Designing a minibinder against a TrmB-domain protein from Absiella

The target is the transcription regulator TrmB N-terminal domain-containing protein from unclassified Absiella.

Target sequence: MAKCRKSAEKVPESDNGLLKSVGNYIKVELTKQQQIIYKRIVEKGEVTTVEVENLLGVKQRRARAILKEMIDKNIITRIGASKNTRYILKETNH

Starting binder sequence: SFEERAVREIMRNLREVARLKREGRDPRRARELKMRIYELLAMLKKEPGFENFINLVDFILPDQ

Predicted structure:
Amino acid sequence: MAKCRKSAEKVPESDNGLLKSVGNYIKVELTKQQQIIYKRIVEKGEVTTVEVENLLGVKQRRARAILKEMIDKNIITRIGASKNTRYILKETNH
Amino acid sequence: SFEERAVREIMRNLREVARLKREGRDPRRARELKMRIYELLAMLKKEPGFENFINLVDFILPDQ
Repeated sequence: MAKCRKSAEKVPESDNGLLKSVGNYIKVELTKQQQIIYKRIVEKGEVTTVEVENLLGVKQRRARAILKEMIDKNIITRIGASKNTRYILKETNH
Repeated sequence: SFEERAVREIMRNLREVARLKREGRDPRRARELKMRIYELLAMLKKEPGFENFINLVDFILPDQ
């Protein structure tokens, strides 16, 4: 799907500006792997890197890369430290 | 906007359905929330630009 682009559109508020806080959820294209991770987080409340490795059949480096991209898309956040690192859905807050 | 509020309500309801399912609690409430999610999805389907979100919710929330 084509994402919102640099083209000079006459911008309706709902298309770009007004949905920005929610639009990070809905306009950002999630890969199939990212959708699988997202579903797990909704279902269980959180996910760990090891769980992502097992869920997708990928190694740790790849799992971390996928999760980092989801953080950069502002749809999940990392909590905890060291062996207690987990990923949860980003709250709609200020 | 209506669309922004609908998305927020859908996400809130998805998390609550998942929580109720994890706790094995209140299946009537879970069904009511699912029905509300489907109502909101039907409204968003009339708007362009929500196809990815609608597909994601359908993927997350199977009928059962």

Every structure and outcome here comes from computation, and none has been confirmed by experiment.

Round 1. P62E replaces a proline in binder helix 3 that has no steady target contact. Plainly put, does it help or harm binding? Prediction: it helps, and becomes the baseline. Glu62 only grazes target Lys39, but binder Asp63 gains a salt bridge to that lysine, which may outweigh binder Ala18 losing target Val42.

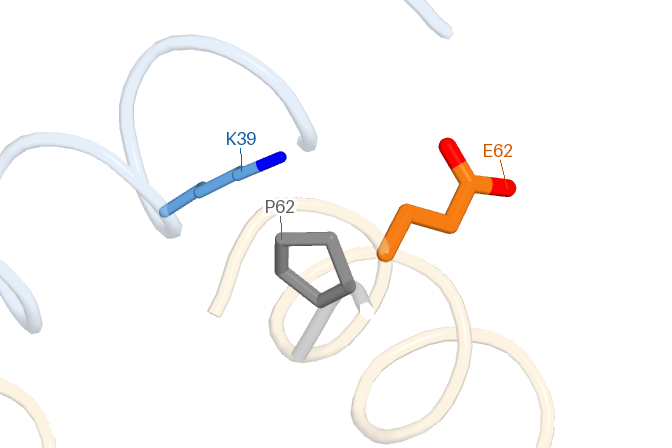
P62E beside target Lys39, with the old side chain gray, the new one orange and the target blue. Dashes in these pictures mark polar contacts in a single prediction; the text follows the consensus of the predictions, so the two can differ.

Round 2. Binder Leu14 grazes target Val42, Arg22 hydrogen-bonds to the target's Glu43 backbone, Pro48 has no steady partner, and Phe50 rests on target Ile26. How does L14M/R22S/P48K/F50L affect the thermodynamic favourability of binding? Prediction: it goes down, so the baseline stays. Met14 and Leu50 keep the old contacts, but Ser22 loses the hydrogen bond and binder Val7 leaves target Val22. Either loss could contribute.

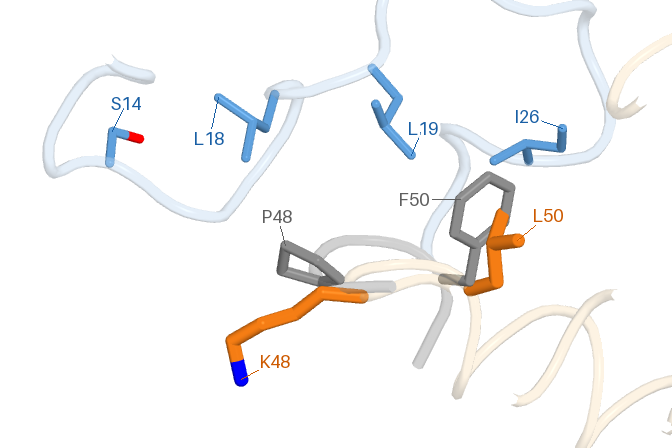
F50L and P48K, with target Ser14, Leu18, Leu19 and Ile26.

Round 3. Ser1, at the binder's amino terminus, makes no lasting target contact. Does S1D reduce affinity? Prediction: yes, affinity seems to decrease, and the replacement is dropped. Asp1 finds no partner either, so the contacts do not explain this.

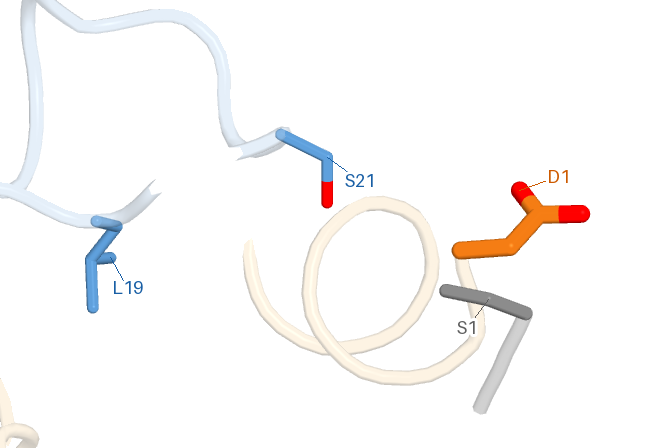
S1D, with target Leu19 and Ser21.

Round 4. Binder Ala18 lies against target Glu43, to which binder Gln64 hydrogen-bonds, while binder Arg5 and Pro48 have no steady partners. Does R5E/A18V/P48E/Q64D help or harm binding? Prediction: it harms binding greatly and is discarded. Val18 adds target Val42 and binder Phe53 reaches target Ile26, but the hydrogen bond and binder Asp63's salt bridge disappear. Added negative charge may be unwelcome near target Glu43, though no replacement is tested alone.

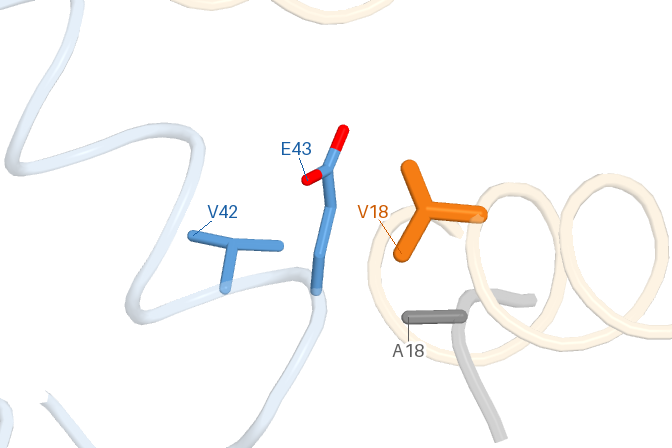
A18V, with target Val42 and Glu43.

Round 5. Binder Arg8 brushes target Thr92 and His94, while binder Arg15, Phe50 and Phe53 meet target Leu89, Ile26 and Tyr25, respectively. What does R8H/R15K/F50V/F53R do to the favourability of binding? Prediction: it falls steeply, and the baseline stands. The binder shifts, with Lys15 bonding to the target's Lys90 backbone and Arg53 meeting target Lys27. These and other gains apparently cannot repay the packing lost by binder positions 4, 11 and 50 on target Val22, Tyr38 and Ile26.

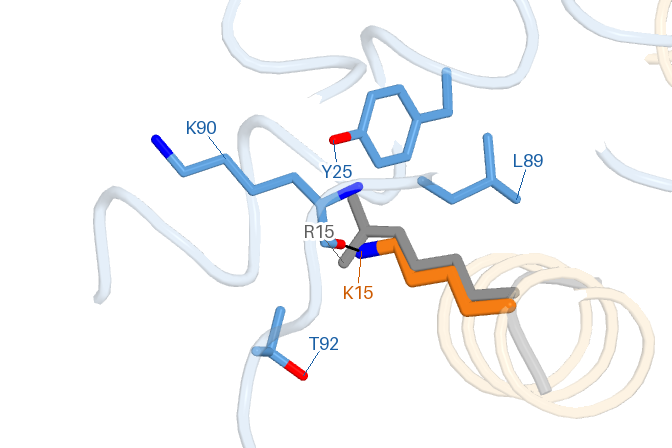
R15K, with target Tyr25, Leu89, Lys90 and Thr92, the old binder overlaid on the new pose.

Round 6. Leu56, in binder helix 3, nestles against target Leu30, Gln35 and Tyr38. Does L56Y lower affinity? Prediction: yes, it seems to, so leucine stays. Tyr56 hydrogen-bonds to the backbone of target Val28 and Leu30, but the pose shifts and both it and binder Met11 lose target Tyr38. The ring is probably too bulky to preserve the original fit.

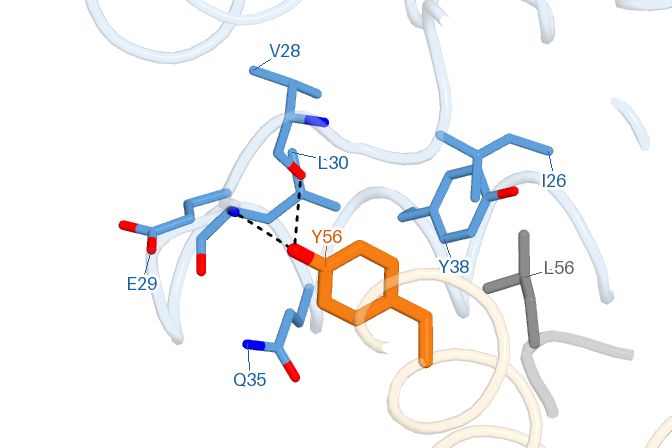
L56Y, with target Val28, Leu30, Gln35 and Tyr38.

Round 7. S1D/R22M/F53Y/L56Y alters the binder's free Ser1, Arg22's bond to target Glu43, Phe53's contact with target Tyr25, and Leu56's seat by target Tyr38. Is binding helped or harmed? Prediction: harmed, and the set is dropped. Met22 meets target Lys44 but lacks the hydrogen bond, Tyr53 only skims target Tyr38, and Tyr56 repeats its backbone bonds. S1D and L56Y are each unfavourable alone, so the other replacements cannot be judged.

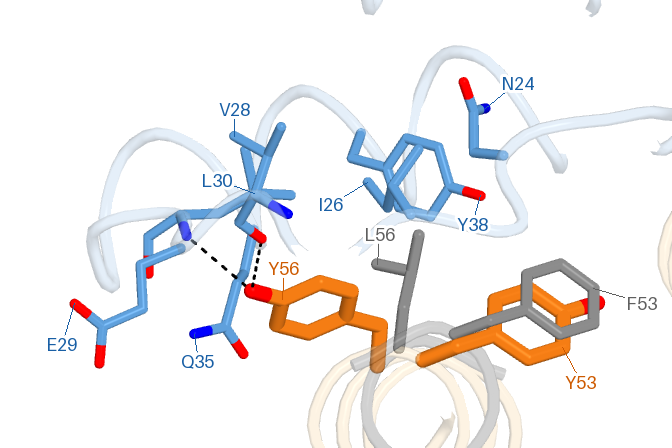
L56Y and F53Y, with target Ile26, Val28, Leu30, Gln35 and Tyr38.

Round 8. Met11, in binder helix 1, lies against target Tyr25 and Tyr38. How does the favourability of binding respond to M11S? Prediction: it declines, so methionine stays. Ser11 holds neither ring, which suggests that this aromatic patch needs a longer, nonpolar partner.

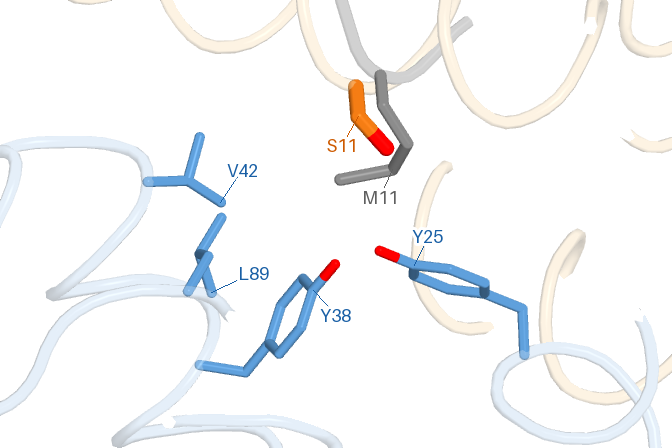
M11S, with target Tyr25, Tyr38, Val42 and Leu89.

Round 9. Recall binder Leu56, seated against target Leu30, Gln35 and Tyr38. Does L56E reduce affinity? Prediction: yes, sharply, and the baseline is kept. The variant cannot be placed reliably on the target, so its contacts are unknown. A likely cause is the cost of burying a charge in a largely nonpolar site.

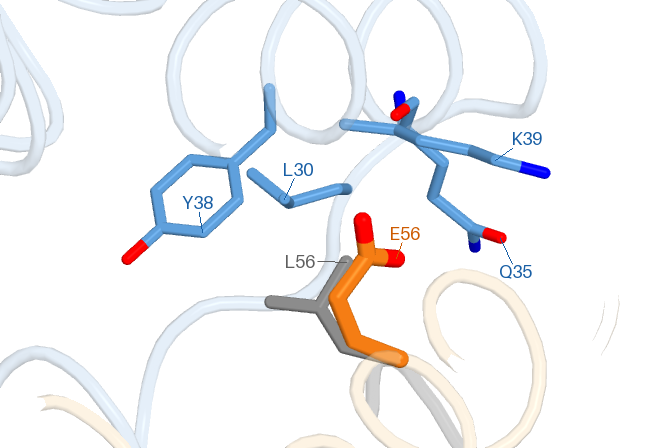
L56E overlaid on the earlier pose, with target Leu30, Gln35, Tyr38 and Lys39.

Round 10. Arg15, in binder helix 1, leans on target Leu89. In plain terms, does R15L help or harm binding? Prediction: it helps, and joins the baseline. Leu15 settles against target Val42, and binder Ala18 regains that valine too. A branched hydrocarbon probably suits this hydrophobic surface better than a long, charged side chain.

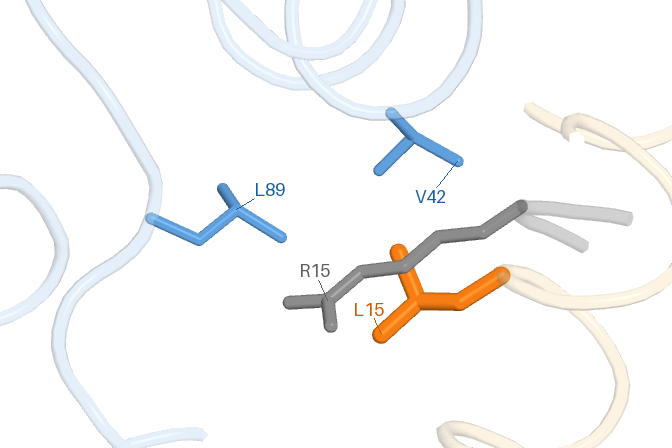
R15L, with target Val42 and Leu89.

Round 11. Glu4, early in binder helix 1, touches target Val22. How is the favourability of binding affected by E4M? Prediction: it is essentially unchanged, and the baseline keeps glutamate. Met4 reaches target Leu19 and Ile26 but gives up Val22, perhaps an even trade.

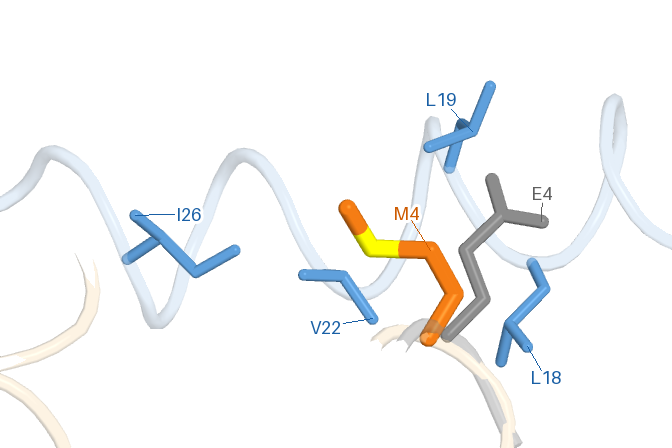
E4M, with target Leu18, Leu19, Val22 and Ile26, the old binder overlaid on the new pose.

Round 12. Binder Leu15 now covers target Val42. Does L15A weaken affinity? Prediction: yes, affinity seems to fall, so leucine stays. Ala15 has no steady contact, and binder Ala18 and Arg22 lose their packing on target Val42 and Lys44, respectively. Being nonpolar appears insufficient here without the length to reach the target.

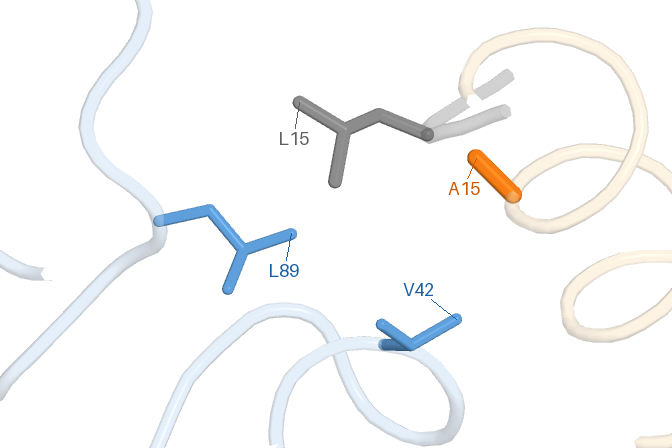
L15A, with target Val42 and Leu89.

Round 13. Phe59, in binder helix 3, spreads across target Lys32, Gln35, Ile36 and Lys39. Does F59I help binding or hurt it? Prediction: it hurts, and is not kept. Ile59 retains a backbone hydrogen bond with target Lys39 but packs only against Gln35. The broad ring probably covers this target helix in a way that isoleucine cannot.

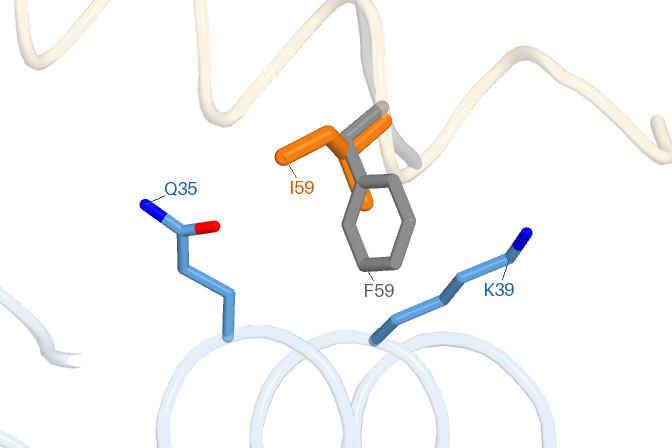
F59I, with target Gln35 and Lys39, the old binder overlaid on the new pose.

Round 14. Binder Leu56 and Phe59 both press on target Gln35 and its neighbours, Glu62 grazes target Lys39, and Arg8 skims target Ser21, Val22 and Thr92. Where does R8I/L56D/F59M/E62G take the favourability of binding? Prediction: far down, leaving the baseline in place. No dependable pose emerges. The resemblance to L56E casts suspicion on the charge of Asp56, although the other replacements may contribute.

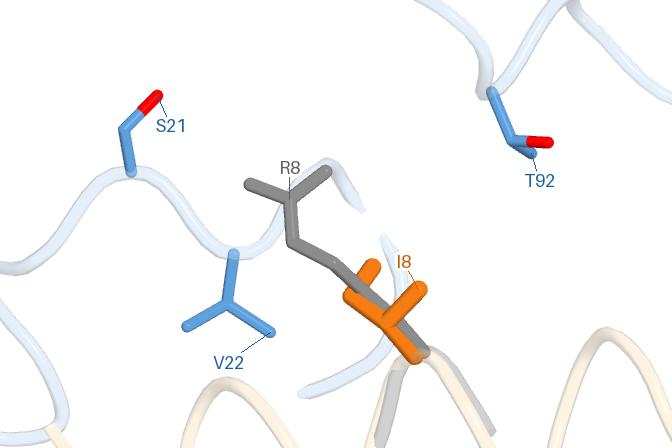
R8I overlaid on the earlier pose, with target Ser21, Val22 and Thr92.

Round 15. Binder Phe50 and Phe53 rest on target Ile26 and Tyr25, while binder Arg8 and Glu62 make only glancing contacts. Does R8M/F50V/F53W/E62I cost affinity? Prediction: yes, it seems to, and the set is dropped. Met8 has no steady partner, yet Val50 keeps target Ile26, Trp53 spans target Tyr25 and Ile26, and Ile62 still grazes target Lys39. The contacts offer no clear explanation.

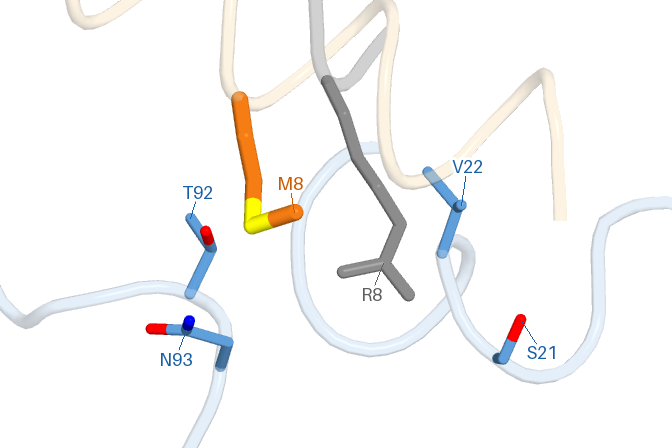
R8M, with target Ser21, Val22, Thr92 and Asn93.

Round 16. Binder Glu4 touches target Val22, Gln64 now just brushes target Glu43, and binder Arg25 and Asp58 lack steady partners. Does E4M/R25K/D58L/Q64L help or harm binding? Prediction: it helps, and becomes the baseline. Met4 covers target Leu19, Val22 and Ile26, and binder Leu14 closes on target Val42. Lys25 and Leu58 remain unengaged, and Leu64 stays marginal. Broader hydrophobic contact may explain the gain, but E4M alone is neutral, so credit belongs to the combination.

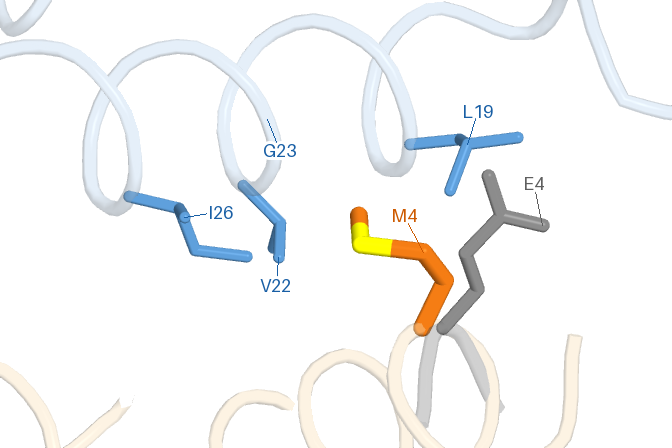
E4M, with target Leu19, Val22, Gly23 and Ile26, the old binder overlaid on the new pose.

The best design overall carries E4M/R15L/R25K/D58L/P62E/Q64L. It is predicted to bind far better than the starting binder, through a confidently modelled interface.

Final binder sequence: SFEMRAVREIMRNLLEVARLKREGKDPRRARELKMRIYELLAMLKKEPGFENFINLVLFILEDL

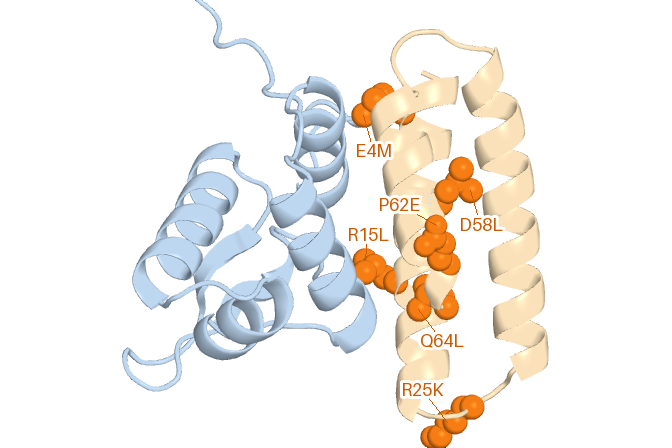
The final complex, with the target pale blue, the binder pale orange and side chains that differ from the start as orange spheres.

What, then, does this target want? The predictions favour a broad hydrophobic face built from binder helices 1 and 3. Binder Met4, Val7 and the loop residue Phe50 gather around target Ile26, while a long nonpolar side chain at binder position 11 meets target Tyr38. Target Val42 is surrounded by binder Leu14, Leu15, Ala18 and Ile60, with leucine preferred to arginine or alanine at 15. On helix 3, leucine at 56 and phenylalanine at 59 cover the target helix around Gln35.

Polar contacts complete the modelled interface: binder Arg22 bonds to the backbone of target Val42 and Glu43, and binder Asp63 pairs with target Lys39, a bridge that appears with glutamate at 62. The predictions argue most strongly against an acidic residue at binder position 56. They also disfavour tyrosine there, smaller side chains at 11, 15 and 59, and, for no evident reason, aspartate at 1.